# Substitutions in a nanobody against acyl carrier protein

The target was acyl carrier protein from Persephonella marina.

Target sequence: MEERIKEIIADQLGIDVEQIKPESKFVDDLGADSLDVVELIMAFEEEFDVEIPDEDAEKIQTVGDVINYIKEKKGE

Starting nanobody, numbered sequentially along the chain: QVQLVESGGGLVQPRGSLRLSCAASGFSSPPLLTSWYRQAPGKEREMVSTIASIYDLPNYSDSVKGRFTISRDNAKNTVYLHMNSLKPEDTAVYYCNARSRRENPWGQGTQVTVSS

Predicted complex (target, then binder):
Amino acid sequence: MEERIKEIIADQLGIDVEQIKPESKFVDDLGADSLDVVELIMAFEEEFDVEIPDEDAEKIQTVGDVINYIKEKKGE
Amino acid sequence: QVQLVESGGGLVQPRGSLRLSCAASGFSSPPLLTSWYRQAPGKEREMVSTIASIYDLPNYSDSVKGRFTISRDNAKNTVYLHMNSLKPEDTAVYYCNARSRRENPWGQGTQVTVSS
Repeated sequence: MEERIKEIIADQLGIDVEQIKPESKFVDDLGADSLDVVELIMAFEEEFDVEIPDEDAEKIQTVGDVINYIKEKKGE
Repeated sequence: QVQLVESGGGLVQPRGSLRLSCAASGFSSPPLLTSWYRQAPGKEREMVSTIASIYDLPNYSDSVKGRFTISRDNAKNTVYLHMNSLKPEDTAVYYCNARSRRENPWGQGTQVTVSS
């Protein structure tokens, strides 16, 4: 699960997967722009068959935040 | 009915300013991304600016960066494009587009004319 999340992030942002840490912020640390953020949310929803409403997405700022969110939604 | 209504276009002198509005209604869920595009006569439609609902994160084309500002008013379901330091090259029909998970409508467009 975590490795897939990092692969999706690395592919969308064009960065090395080894640069991605749980504390990494998508915008401030990894350089995501407005399109990247939307594309990432939609990619996570499709890959893990979850829904991430805007009110939840706004609370997700780091890679660790999205990992925990998806784990909770998948019942892990 | 899903609808985007643009307003605020007009005739303005060079180095002038305008504020465009894109009012959204009828969406089943709030838009994730709202964008302004423009199209001058005989040219292809081009992206001007976008804003994601997540973090209110903006993006700008190089041609408008530093001159235009995009913002959202969630209470009014409206996205604004503040256009400053306008040039004749900014003359175009400006279109609003919004992308939700289920809808991706376009507005009808608003004309902006910058004449010397």

Every structure and binding effect described here was predicted by computation, and none was measured.

(1) L32R with R99L appeared inconsequential for predicted binding. In the binder's CDR1, L32 had rested against target V38 and M42. R32 kept V38, formed salt bridges with target E45 and D54, and took over a hydrogen bond to the target's I52 backbone from binder R101. In CDR3, R99L exchanged a salt bridge with target E39 for contact with M42. Gains and losses may have cancelled, and the starting design remained the baseline.

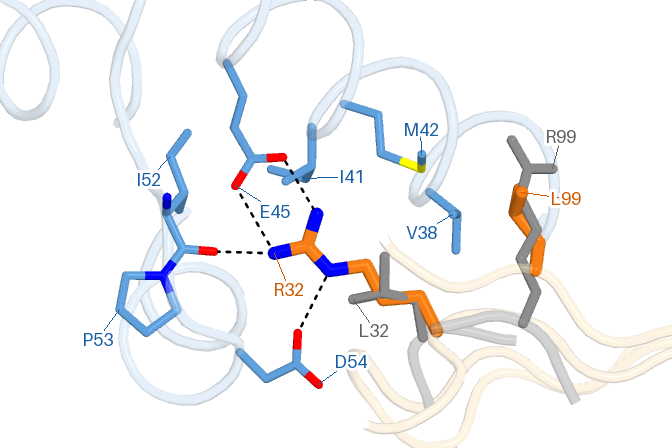
L32R and R99L near target V38, M42, E45, I52 and D54, with old side chains gray, new ones orange and target residues blue. The close-ups each come from a single predicted structure, whose polar contacts are dashed; the description keeps to bonds found in a majority of the models.

(2) Engineered into the baseline, R101F was predicted to loosen binding greatly. This CDR3 arginine had formed a salt bridge with target E45 and a hydrogen bond to the I52 backbone. Phenylalanine can make neither, a likely reason for the loss, although the mutant could not be placed reliably on the target.

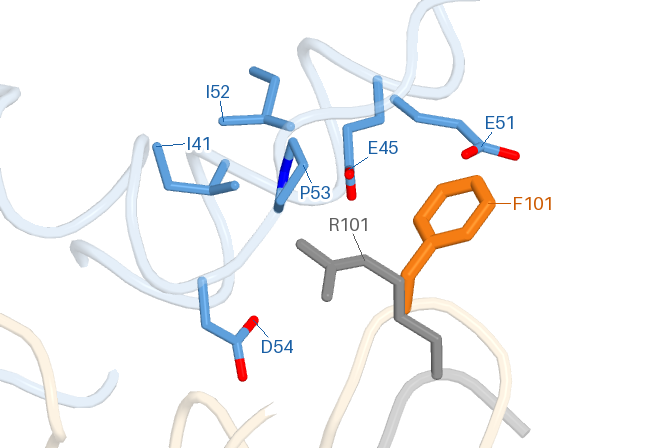
R101F with target E45, E51 and I52.

(3) P30K, Y55G and R99L left the nanobody a weaker predicted binder. Binder P30 had no consistent contact, whereas Y55 in CDR2 had lain against target V27, V37 and E58 and bonded to the I60 backbone, and binder R99 had paired with target E39. Removing the aromatic ring was a plausible cause, but the modelled complex was uncertain and the three effects could not be separated.

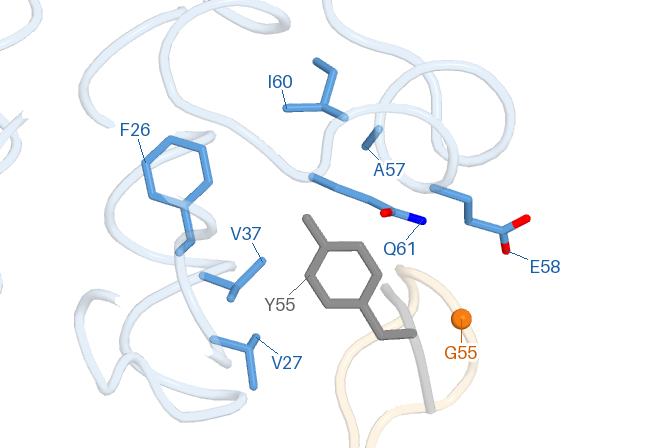
Y55G with target V27, V37, E58 and I60.

(4) T50Q appeared beneficial to predicted binding. In CDR2, threonine had grazed target S34, and the longer glutamine only brushed S34 and L35. However, the backbones of binder L57, P58 and N59 gained hydrogen bonds to target S34, while binder Y55 lost contact with target V37. The benefit may therefore have come indirectly, from how the loop settled. This mutant became the baseline.

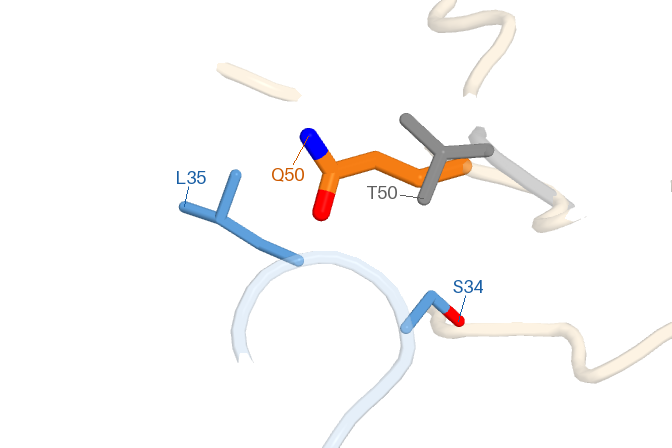
T50Q with target S34 and L35.

(5) Introduced into the new baseline, P58A preserved computed binding. The backbone hydrogen bond from this CDR2 position to target S34 gave way to a marginal contact, but neighbouring binder N59 gained a bond to the same serine, possibly compensating. The substitution was not kept.

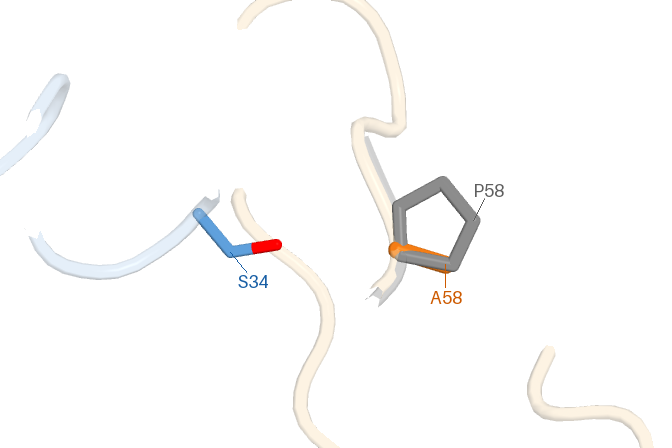
P58A with target S34.

(6) L32S made the nanobody a weaker binder in the prediction. Leucine had spanned target V38 and M42, whereas serine reached only V38. A small polar side chain probably covered this hydrophobic stretch of helix less well.

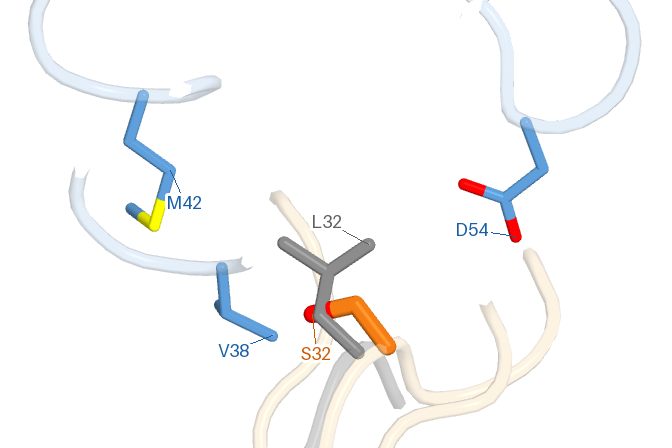
L32S with target V38 and M42.

(7) A52S with N59L appeared detrimental to modelled binding. In CDR2, S52 sat against target S34 as alanine had, but L59 lost the backbone hydrogen bond to S34 and only skimmed it and D33. Binder P58 and S53 lost their bonds to target S34 and D54, respectively, and binder L33 lost contact with target L35. New contacts from binder Y55 to target V37 and from binder R101 to target D54 apparently did not make up the difference.

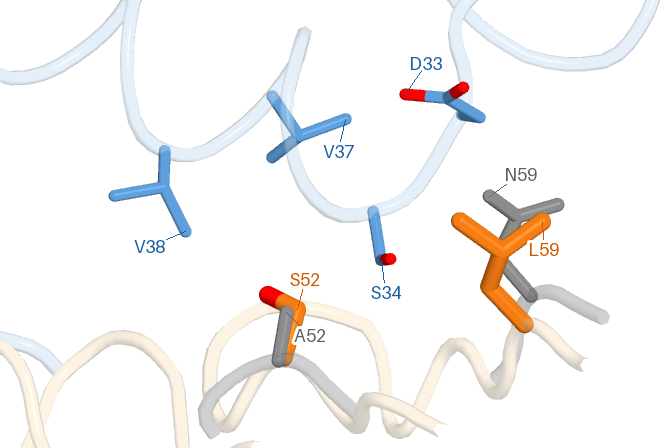
A52S and N59L with target D33 and S34.

(8) Built into the baseline, S53H was predicted to preserve binding. The CDR2 serine had hydrogen-bonded to target D54, while histidine made only glancing contact with target E58. That bond thus seemed dispensable here, and the baseline was unchanged.

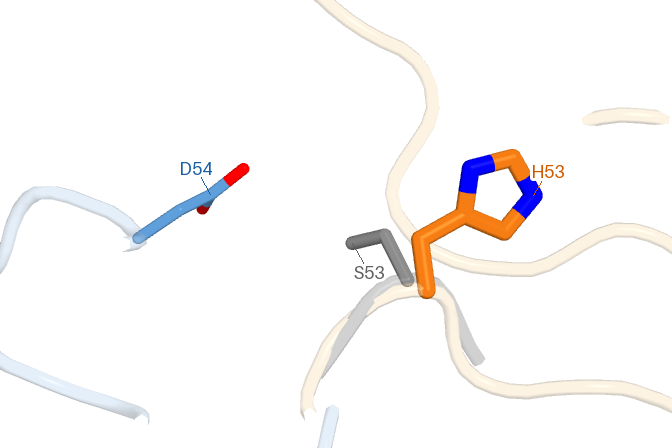
S53H with target D54.

(9) I54W left the nanobody a weaker predicted binder. This CDR2 isoleucine had occupied a hydrophobic patch formed by target V37, I41 and A57. Tryptophan kept those contacts, added target F26 and I60, and hydrogen-bonded to the A57 and I60 backbones, while binder Y55 also gained contacts. The richer interface did not explain the result, though the bulky ring may have been costly to accommodate.

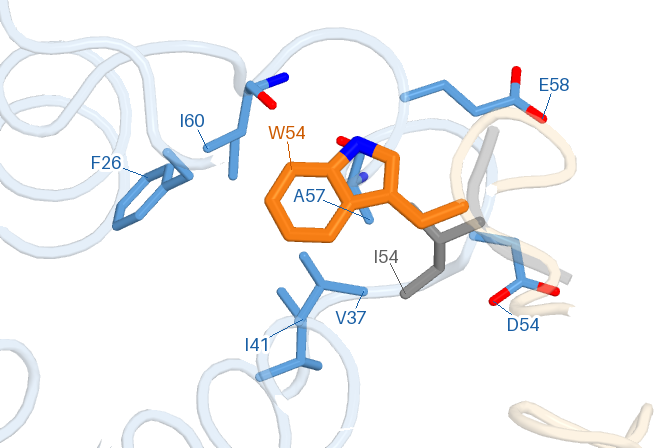
I54W with target F26, V37, I41, A57 and I60.

(10) P30K with A52S appeared neutral for computed binding. Like proline, K30 in CDR1 found no lasting partner. Binder S52 stayed against target S34, and binder R101 gained a salt bridge with target D54. Neither substitution was kept, but their tolerance pointed to N59L as the likelier liability in mutant 7.

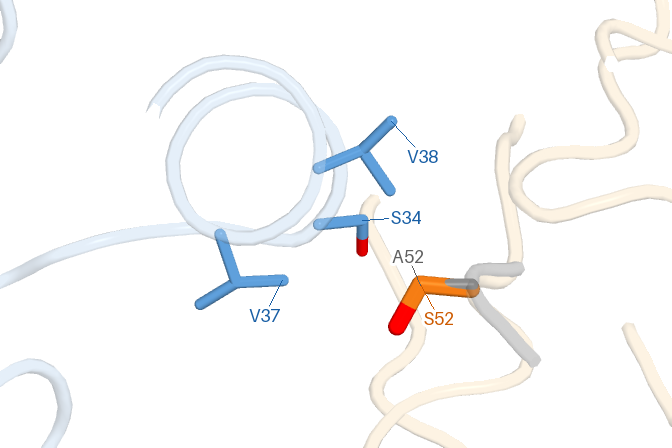
A52S with target S34, V37 and V38.

(11) Engineered together into the baseline, Q50D, I54V and R99L tightened predicted binding. Binder D50 hydrogen-bonded directly to target S34, while the backbone bonds from binder residues 57 to 59 disappeared. The smaller V54 retained target V37, I41 and A57 and added E58, and binder Y55 regained target V37. L99 gave up the salt bridge with target E39 and lightly touched V38. A carboxylate is a good acceptor for a serine hydroxyl, but no single substitution could be credited. All three entered the baseline.

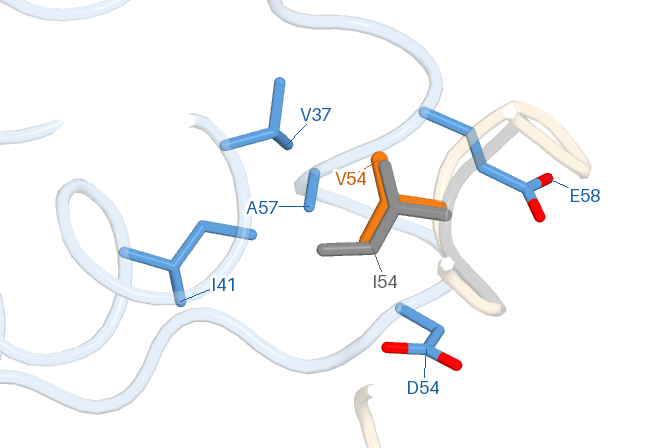
I54V with target V37, I41, A57 and E58.

(12) L32W with L33N left the nanobody a far weaker predicted binder. The two CDR1 leucines had together covered target S34, L35, V38 and M42. No dependable bound arrangement emerged for the mutant, so its contacts were unknown. Added bulk at binder position 32, lost hydrophobicity at 33, or both may have spoiled the fit against the helix.

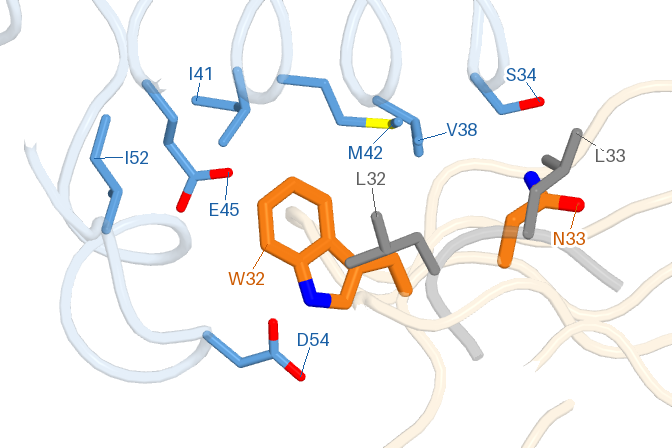
L32W and L33N with target S34, V38 and M42.

(13) L32R with S53K appeared beneficial to modelled binding. R32 again gave up target M42, kept V38, formed salt bridges with E45 and D54, and replaced binder R101 at the target's I52 backbone. K53 lay against target D54 and made a salt bridge where serine had made a hydrogen bond. Both positive charges plausibly suited this acidic patch. Because L32R had brought no net gain alongside R99L in mutant 1, the lysine or the altered background may have mattered. Both substitutions joined the baseline.

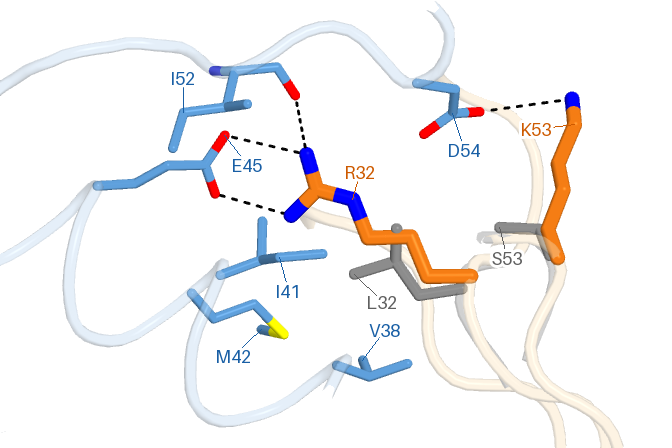
L32R and S53K with target V38, E45, I52 and D54.

(14) Introduced alone into this baseline, Y55G sharply loosened predicted binding. Tyrosine had contacted target V27, V37, E58 and Q61 and bonded to the I60 backbone, whereas glycine retained only a main-chain hydrogen bond to E58. The loss probably reflected the missing ring and hydroxyl, perhaps compounded by a more flexible loop.

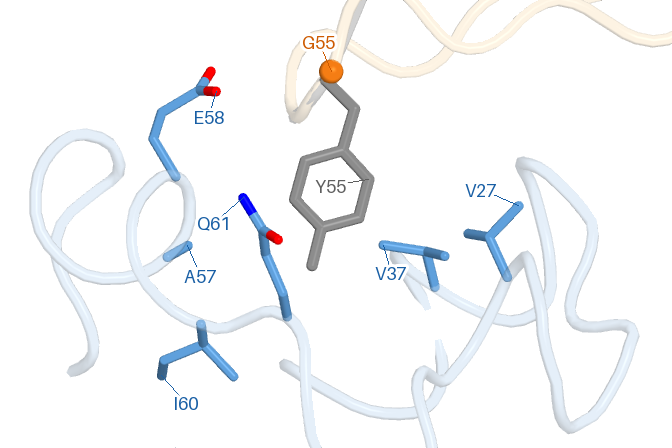
Y55G with target V27, V37, E58, I60 and Q61.

(15) V54I left the nanobody about as good a binder in the prediction. The restored isoleucine touched target V37 and A57 but not I41 or E58. Either branched side chain seemed to fit, suggesting that I54V had not driven the gain in mutant 11. The baseline kept valine.

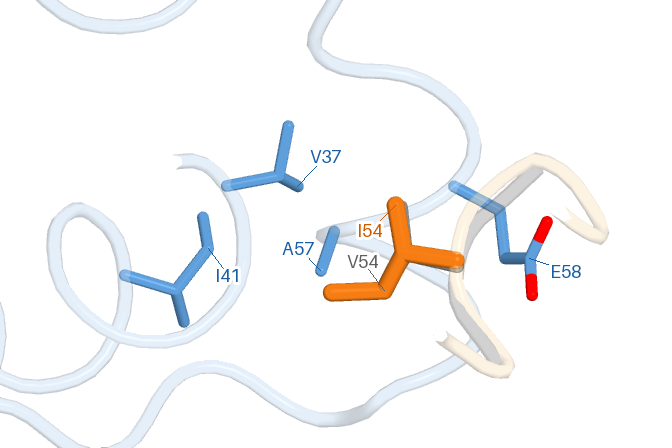
V54I with target V37, I41, A57 and E58.

(16) R32W with L99V appeared highly detrimental to predicted binding. W32 lay against target V38 and M42 but lost the salt bridges with E45 and D54, and the bond to the target's I52 backbone reverted to binder R101. The shorter V99 lost the contact that L99 made with target M42 in the baseline. Lost charge pairing was a likely contributor, although neither substitution was tested alone.

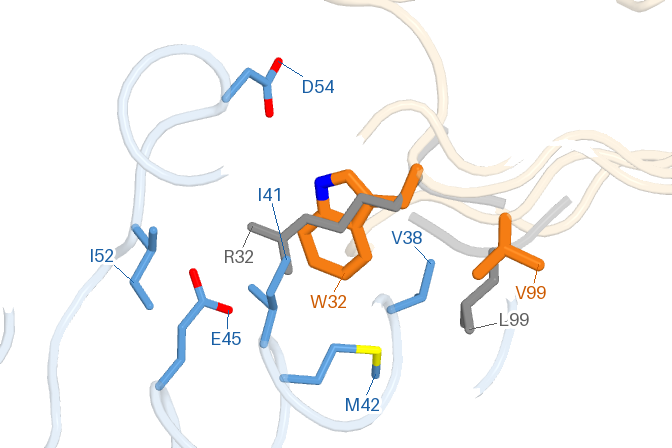
R32W and L99V with target V38, M42, E45, I52 and D54.

The best design was mutant 13, which carried L32R, T50D, S53K, I54V and R99L relative to the start. It was predicted to bind far better than the starting nanobody, with a confidently modelled interface.

Final sequence: QVQLVESGGGLVQPRGSLRLSCAASGFSSPPRLTSWYRQAPGKEREMVSDIAKVYDLPNYSDSVKGRFTISRDNAKNTVYLHMNSLKPEDTAVYYCNALSRRENPWGQGTQVTVSS

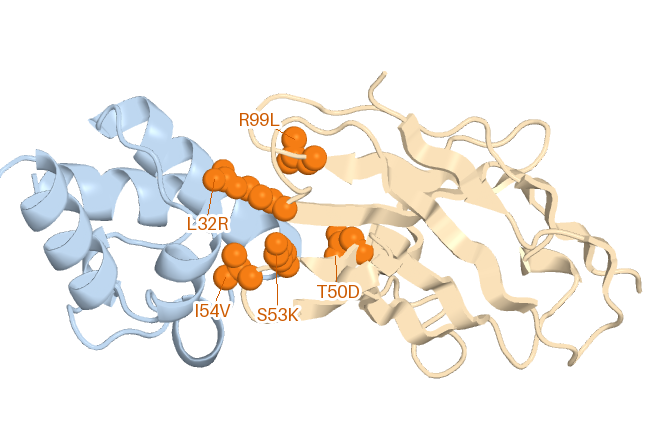
The final complex, with the target pale blue, the binder pale orange and side chains that differ from the start as orange spheres.

Overall, the predictions favored a binder that covered the target's hydrophobic surface and met the adjoining acidic residues with positive charge. Binder Y55, against target V27, V37 and the I60 backbone, and binder R101, finally paired with target E45 and E51, had the clearest individual support. The preferred design also placed L33 on target L35 and V38, valine or isoleucine at position 54 on target V37 and A57, and L99 on target M42. Binder R32 and K53 engaged the target's E45 and D54 patch, and binder D50 bonded to target S34, though these three were favored only in combinations. The predictions argued against glycine at binder position 55, phenylalanine at 101, tryptophan at 54 and serine at 32, and against the combinations containing tryptophan at 32, asparagine at 33, leucine at 59 or valine at 99.